# Designing a minibinder against a Sphingobacterium response regulator receiver domain-containing protein

Target sequence: MKLAKRVRMVFADDSDIHHFYLSNLLPAFPNLELVHMAKDGKGLLSFLEQQADVPDVGIIDLHMPVLDGLSTTRELLQRYPRIRIYGFTSSSDAREKEMMLQAGMCKIYAKNELRELLAEIAACNG

Starting binder sequence: QLNAMEVLEAKNEDDYVERNKKEFPTEELREEAKKKAKEVYFVVDDLVKDKKSPEEILELKERAGKASPSDIKKMIFLFKLLN

Predicted complex (target, then binder):
């Protein structure tokens, strides 16, 4: 029996155009639920502190103001060790990407790969 | 933060930065602006490829929620891009 499990996710990115992009792609993935879109890591962490339910997935931009992607990832995994975190970046810096993977990100996608990222998340069973 | 309509009205990222030189006084700021402008072009091109008519563009607007006046300009621009 195949079940398309509902996947609850959060998104942190400082760019309005990427918030717009995500909102327009989501209808193609009916088992994905976007719980919150934050503009930085602090906003994301503050939102999650007020929630009883932890999301299954976080999509985290590497370069954000206030609290960057690396710091956000470390804090999320310390507080919520079962959350799966995916990177979302325009960076080509291999050392930066390696640091993010070592911090515990599952995988890093480029900004032009959001469709692929969502497809990966949608195909996963919690 | 970039204004997406101003980016979309420019020919390309170089043109966008040239039109707005005073907003980007350093080379670092200009390069960052070009990078962000390219992200706007990519998102719009990808959504237009997926949506090919004014009706589909309106549906996109309605699904995204409340529309701003600049969304109407964006839709007209996307329609011209398709035709």
């Amino acid at each position: 029996m195949k079940l398309a499990k509902r996947v609850r996710m959060v998104f942190a990115d400082d760019s309005d155009i990427h918030h717009f992009y995500l909102s327009n792609l989501l209808p193609a993935f009916p088992n994905l639920e976007l719980v919150h879109m934050a503009k930085d890591g602090k906003g994301l962490l503050s939102f999650l502190e007020q929630q009883a339910d932890v999301p299954d997935v976080g999509i985290i931009d590497l370069h954000m103001p206030v609290l960057d992607g690396l710091s956000t990832t470390r804090e999320l995994l310390q507080r919520y060790p079962r959350i799966r975190i995916y990177g979302f970046t325009s960076s080509s810096d291999a050392r930066e990407k390696e640091m993010m993977l070592q911090a515990g990100m599952c995988k890093i996608y480029a900004k032009n790969e959001l469709r692929e990222l969502l497809a990966e998340i949608a195909a996963c069973n919690g | 933060q970039l204004n997406a309509m101003e980016v979309l009205e420019a020919k390309n990222e170089d043109d966008y930065v040239e039109r707005n030189k005073k907003e980007f006084p350093t080379e670092e700021l200009r390069e960052e602006a070009k990078k962000k402008a390219k992200e706007v072009y990519f998102v719009v091109d990808d959504l237009v490829k997926d949506k090919k008519s004014p009706e589909e563009i309106l549906e996109l607007k309605e699904r995204a929620g409340k529309a701003s006046p600049s969304d109407i300009k964006k839709m007209i621009f996307l329609f011209k891009l398709l035709n």

All structures and binding outcomes described here are computational predictions, not measurements.

## Variant 1: Q1R/V40L

Q1R/V40L is predicted to weaken binding, so the starting design remains the incumbent, the best design so far. The binder's Q1 grazes the target's D14–D16, whereas arginine finds no steady partner. On helix 3, L40 meets the target's I17 as valine does, but the binder shifts and its K35 loses nonpolar contact with the target's S90. The longer leucine may fit less comfortably, though neither change is tested alone.

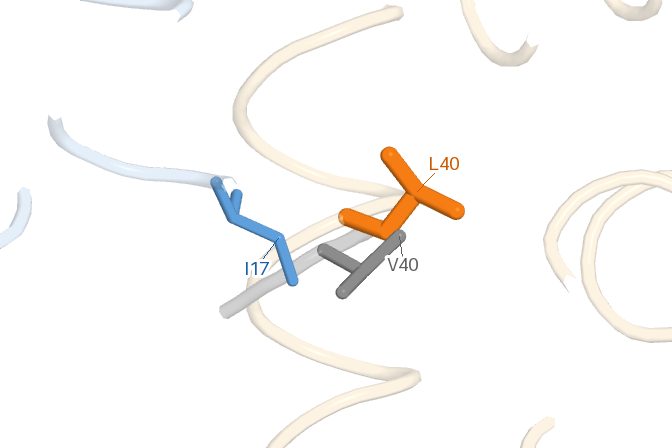
V40L beside the target's I17, with the old side chain in gray, the new one in orange and the target in blue. Each close-up shows one of several predicted models, with close polar atoms joined by dashes; the text counts only contacts that most of the models share.

## Variant 2: Q1E/K36R/V43F/D46A

Q1E/K36R/V43F/D46A is predicted to be severely damaging and is discarded. No reliable bound structure emerges. In the incumbent, Q1 and K36 only skim the target, but V43 nestles against the target's I17 and Y21, while D46 hydrogen-bonds to that tyrosine and forms a salt bridge with the target's R115. Phenylalanine may crowd the first site, and alanine can make neither polar bond at the second.

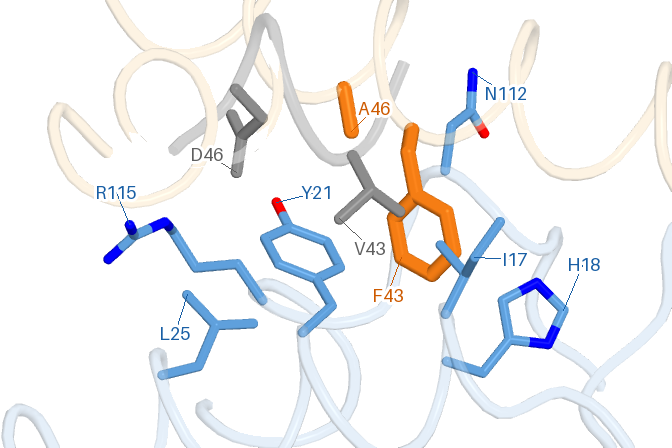
V43F and D46A with the target's I17, Y21 and R115.

## Variant 3: K21S/E39F/S68F/S70A

K21S/E39F/S68F/S70A outperforms the starting design in silico and becomes the incumbent. Where E39 rests against the target's H18, phenylalanine also reaches I17, Y21, K111 and N112. The binder's S21 and F68 make no lasting contact, and A70 brushes the target's D16. The binder resettles, bringing its V43 and L60 against the target's F20, and its L47 against L25. Broader nonpolar burial could explain the gain, but no single change can be credited.

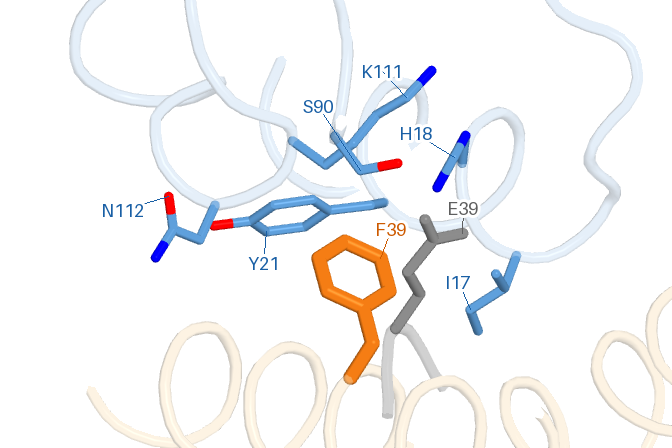
E39F among the target's I17, H18, Y21, K111 and N112.

## Variant 4: N3S/K74R

With N3S/K74R the modelled interaction gets stronger, and both changes are carried forward. Binder position 3 lies in a loop with no steady target contact. On helix 4, R74 keeps lysine's hydrogen bond to the backbone of the target's D14 and also lies against that residue. This added contact may help, although it comes with a positive charge near the target's K39.

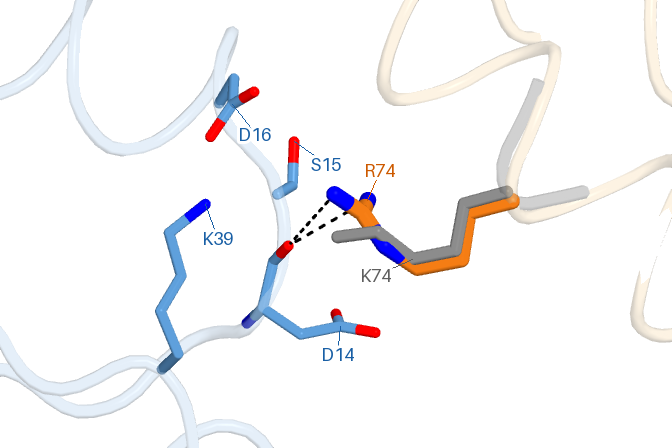
K74R near the target's D14, D16 and K39.

## Variant 5: F39E/E59K

F39E/E59K is predicted to impair binding sharply, and the incumbent stands. The broad contact of F39 shrinks to a glancing touch on the target's S15, I17 and H18, and the binder's R74 no longer rests against the target's D14. E59K reverses a charge on helix 4 without engaging the target. The loss could reflect the poorly seated glutamate, an indirect effect of K59, or both.

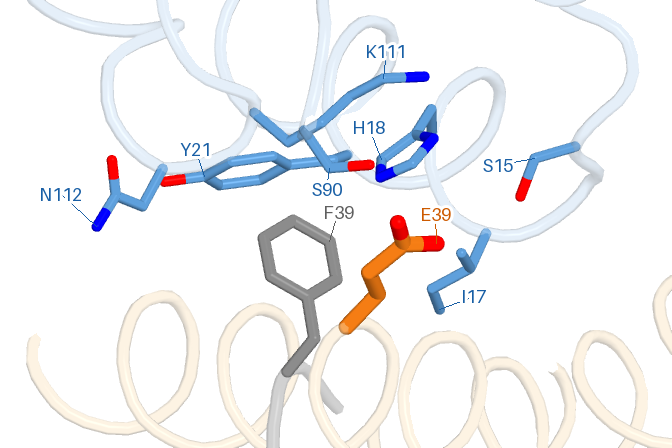
F39E with the target's S15, I17, H18 and Y21.

## Variant 6: D46E/A64M

D46E/A64M underperforms by a wide margin in silico and is dropped. E46 preserves the salt bridge to the target's R115 and adds a backbone hydrogen bond with it, but loses the hydrogen bond to Y21. M64 meets the target's F20 with far more bulk than alanine. The binder shifts: its A67 and F68 gain contacts, while F39, V40 and V43 on helix 3 each lose one. The longer side chains may be pushing a close-fitting surface out of register.

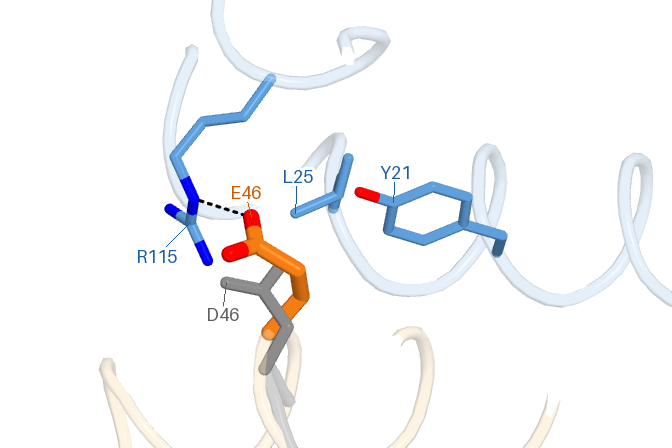
D46E beside the target's Y21, L25 and R115.

## Variant 7: V43K/L60Y

V43K/L60Y is predicted to weaken binding greatly, leaving the incumbent in place. The variant cannot be positioned on the target with confidence. Both original side chains touch the target's F20, and V43 also meets Y21. Burying a lysine's charge against these rings is probably costly, and tyrosine may be too large for the space L60 fills.

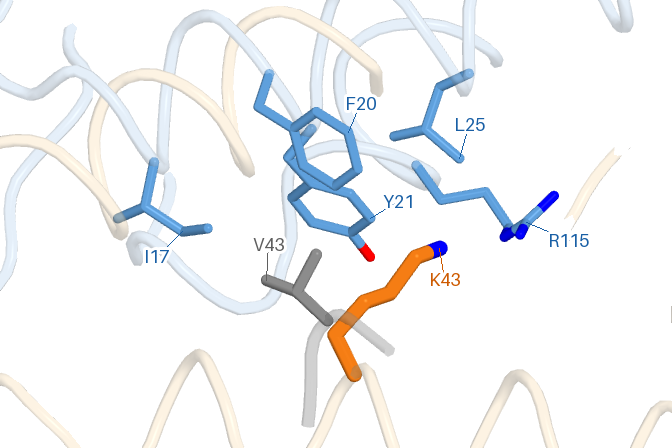
V43K, overlaid on the incumbent's pose, near the target's I17, F20 and Y21.

## Variant 8: F42L/D46A/L47Y/A70H

The modelled interaction gets much weaker with F42L/D46A/L47Y/A70H, which is set aside. No dependable complex is obtained, so any explanation rests on the incumbent. There, F42, D46 and L47 surround the target's Y21, with L47 also reaching F20, N24 and L25. The changes remove an aromatic ring, delete a salt bridge and enlarge a well-enclosed side chain. Histidine also adds bulk where A70 grazes the target's D16.

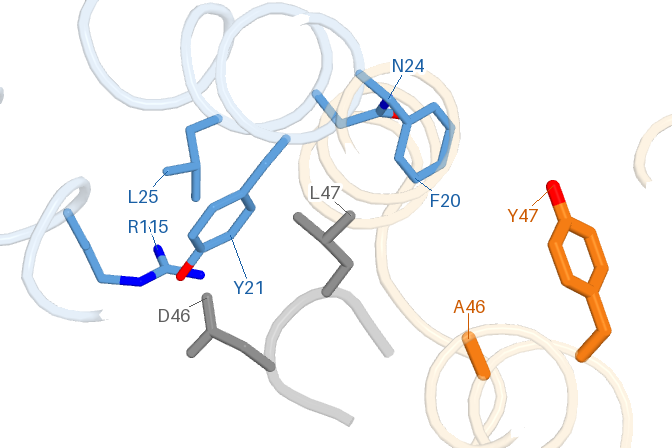
L47Y and D46A, overlaid on the incumbent's pose, with the target's F20, Y21, N24, L25 and R115.

## Variant 9: F39E/P69I

F39E/P69I is predicted to be advantageous and becomes the incumbent. E39 covers less surface than phenylalanine, but this time it settles against the target's I17 and hydrogen-bonds to H18. I69 has no steady target contact, yet its neighbours engage: F68 and D71 meet the target's I17, and A70 meets D16. Replacing proline, which lacks a backbone NH, may let helix 4 seat better. The contrast with variant 5 shows that the effect of F39E cannot be judged apart from its companion change.

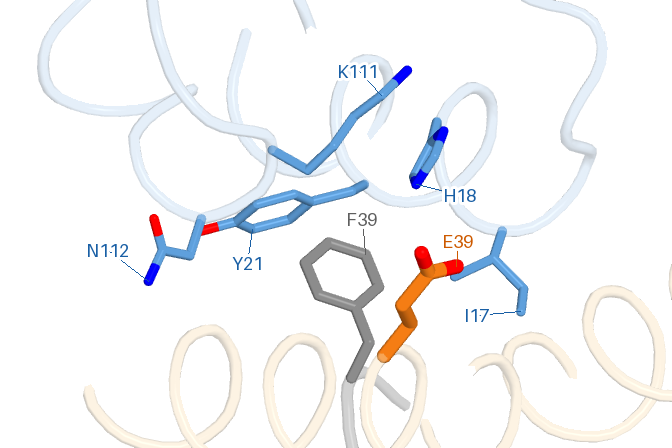
F39E near the target's I17, H18 and Y21.

## Variant 10: I69D/R74K

I69D/R74K leaves predicted binding essentially unchanged, and the incumbent is kept. Binder position 69 still has no regular partner. K74, like arginine, hydrogen-bonds to the backbone of the target's D14 and pairs with D16, so either cation appears to serve here. The tolerance of aspartate suggests that any benefit of P69I owes more to losing proline than to gaining isoleucine.

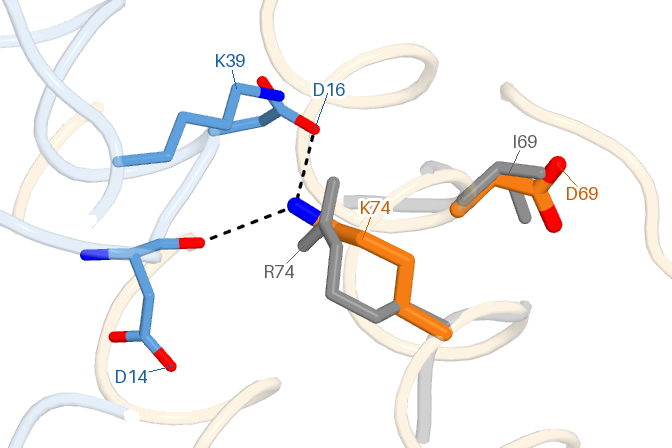
R74K and I69D with the target's D14, D16 and K39.

## Variant 11: K36R/A67M

K36R/A67M is predicted to be tolerated, without displacing the incumbent. R36 only brushes the target's I17, as lysine does. M67 retains alanine's contacts with the target's D16 and I17 and extends to F20, while the binder's E39 loses its hydrogen bond to the target's H18. There seems to be room for a flexible side chain at 67, but filling it brings no net gain here.

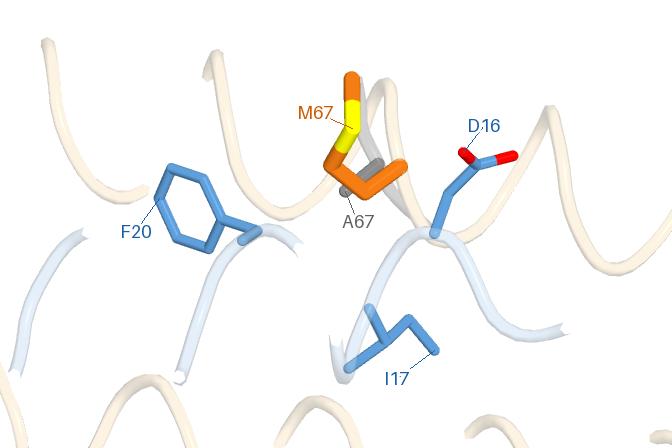
A67M beside the target's D16, I17 and F20.

## Variant 12: R63K/D71M

R63K/D71M is predicted to impair binding and is not retained. K63 lies against the target's F20 much as arginine does. The clearer difference is at 71, where aspartate hydrogen-bonds to the target's S15 and to the backbone of D16 and I17. Methionine touches the same residues but makes none of these bonds, and the binder's F68 and A70 also lose contacts. Nonpolar contact seems a poor substitute for this polar network.

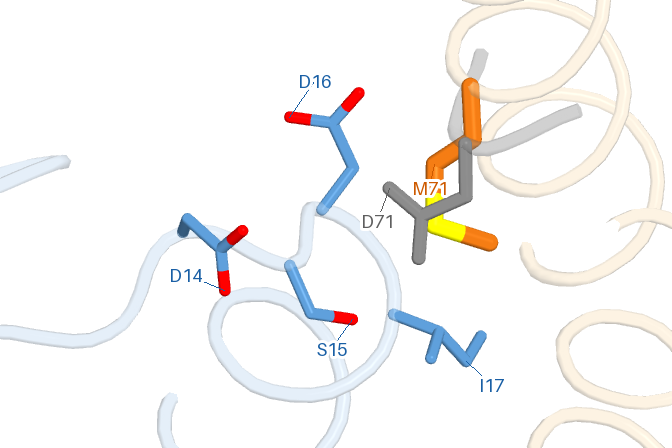
D71M against the target's S15, D16 and I17.

## Variant 13: F42V/D46E/L47R/A67G

In silico, F42V/D46E/L47R/A67G falls far short of the incumbent and is rejected. Its placement on the target is uncertain. Valine lacks the ring that F42 lays against the target's Y21 and N112, glutamate lengthens the side chain facing R115, and arginine brings charge to the largely nonpolar patch held by L47. Glycine removes the methyl group touching the target's D16 and I17 and may loosen helix 4. Any of these could contribute.

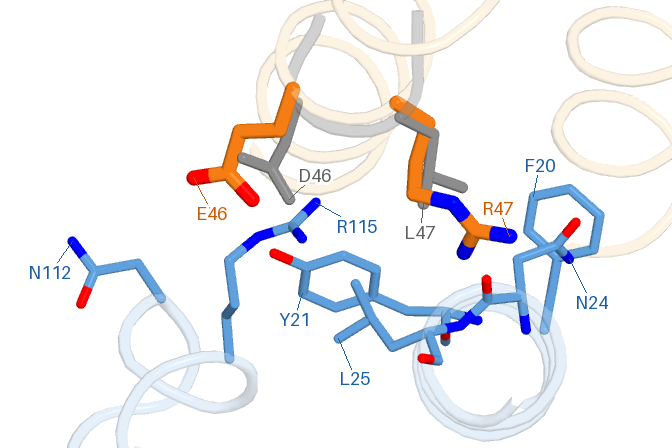
L47R and D46E, overlaid on the incumbent's pose, with the target's F20, Y21, L25 and R115.

## Variant 14: L8F/D15E/S21A/D71E

L8F/D15E/S21A/D71E performs on a par with the incumbent in silico, so none of its changes is adopted. The first three lie on binder helices 1 and 2, with no consistent target contact. E71 preserves the hydrogen bonds to the target's S15 and the D16 and I17 backbone. A carboxylate probably suits this site because it can accept bonds from the exposed NH groups at the start of the target's helix.

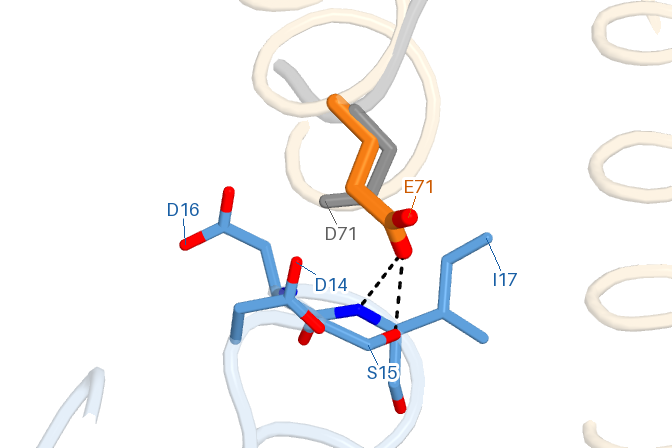
D71E beside the target's S15, D16 and I17.

## Variant 15: E6L/V43I/A70K/D71E

The modelled interaction is about as strong with E6L/V43I/A70K/D71E, and the incumbent stays. L6 does not engage the target. I43 adds the target's I17 to valine's contacts with F20 and Y21, K70 forms a salt bridge with the target's D16, and E71 again keeps its hydrogen bonds. Meanwhile the binder's A67 trades the target's D16 and I17 for F20, which may offset the additions.

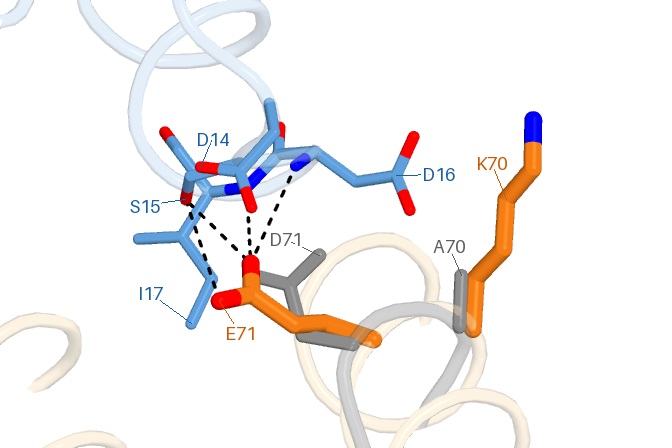
D71E and A70K with the target's S15, D16 and I17.

## Variant 16: K36D/V43I/A64V/A70H

K36D/V43I/A64V/A70H is predicted to be highly damaging and is discarded. D36 loses lysine's slight contact, I43 meets the target's I17 and Y21 but not F20, and V64 puts a branched side chain against F20. H70 turns toward the target's D14, S15 and K39, while the binder's D71 lets go of the target's S15. Since V43I is tolerated in variant 15, crowding at 64 or 70 is a likelier cause.

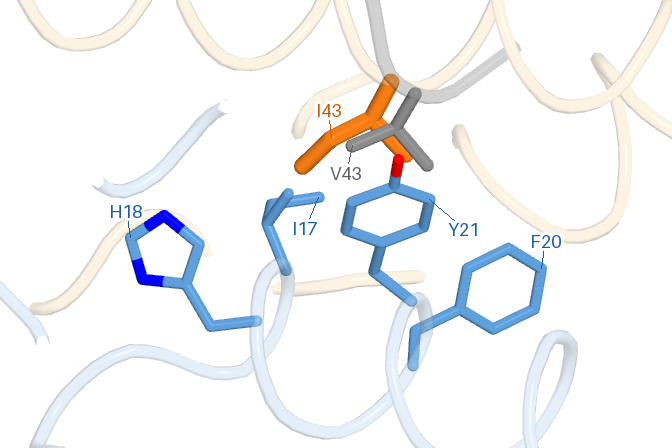
V43I with the target's I17, F20 and Y21.

## Variant 17: D46E/D71N

With D46E/D71N the modelled interaction gets weaker, and the incumbent holds. E46 again keeps the salt bridge to the target's R115 but loses the hydrogen bond to Y21. N71 still bonds to the target's S15, but no longer to the D16 and I17 backbone. Both changes look conservative, yet each gives up hydrogen bonding, plausibly through extra length at 46 and loss of the carboxylate at 71.

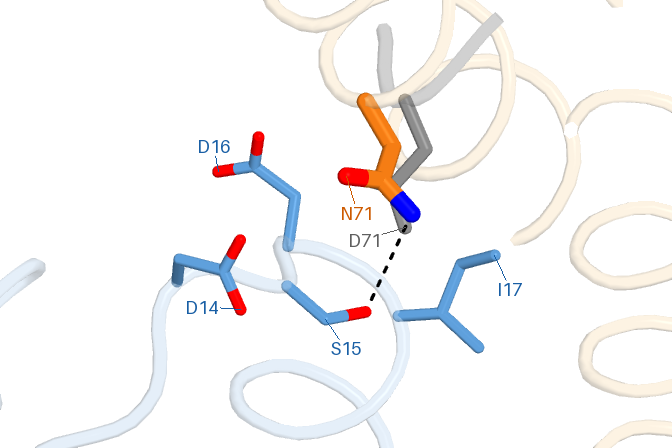
D71N near the target's S15, D16 and I17.

## Variant 18: S3K/K73N

S3K/K73N is predicted to be neutral and is not carried forward. Neither the binder's loop position 3 nor position 73 on helix 4 engages the target steadily, before or after, which fits the unchanged outcome.

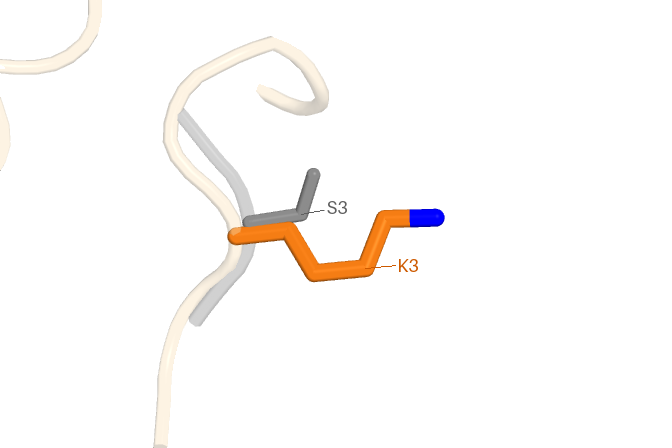
S3K, with no target residue close enough to be drawn.

## The final design and what the target wants

Variant 9 is the best design overall, with a confidently modelled interface and much stronger predicted binding than the start. It carries N3S/K21S/S68F/P69I/S70A/K74R, with position 39 restored to glutamate.

Final binder sequence: QLSAMEVLEAKNEDDYVERNSKEFPTEELREEAKKKAKEVYFVVDDLVKDKKSPEEILELKERAGKAFIADIKRMIFLFKLLN

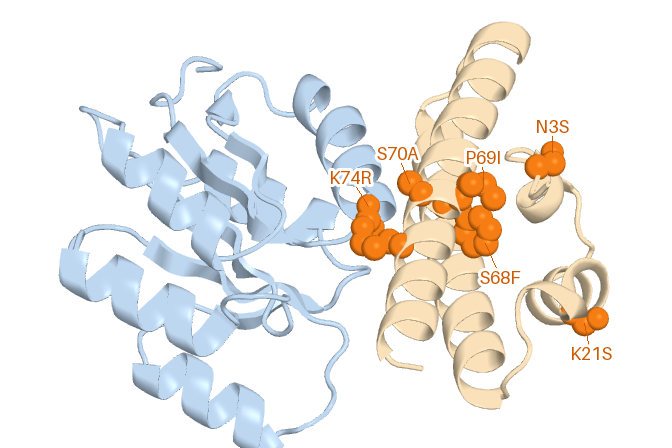
The final complex, with the target in pale blue, the binder in pale orange and side chains that differ from the start as orange spheres.

The predictions favor close-fitting nonpolar side chains around the target's I17, F20 and Y21. Binder helix 3 supplies V40, F42, valine or isoleucine at 43, and L47. Helix 4 adds L60, the stalk of R63, a small A64, alanine or methionine at 67, and F68.

They also favor polar anchors at both ends of this patch. The binder's D46 links the target's Y21 and R115. An aspartate or glutamate at 71 caps the target's helix at S15–I17, and arginine or lysine at 74 engages the target's D14 and D16. The bond from the binder's E39 to the target's H18 appears dispensable.

Because changes are always combined, individual preferences remain inferences. The predictions argue against charge or aromatic bulk at binder positions 43 and 47, enlarging A64, replacing D46, placing histidine at 70 and removing the carboxylate at 71. Proline at 69 is probably best avoided too, even though that position makes no steady contact with the target.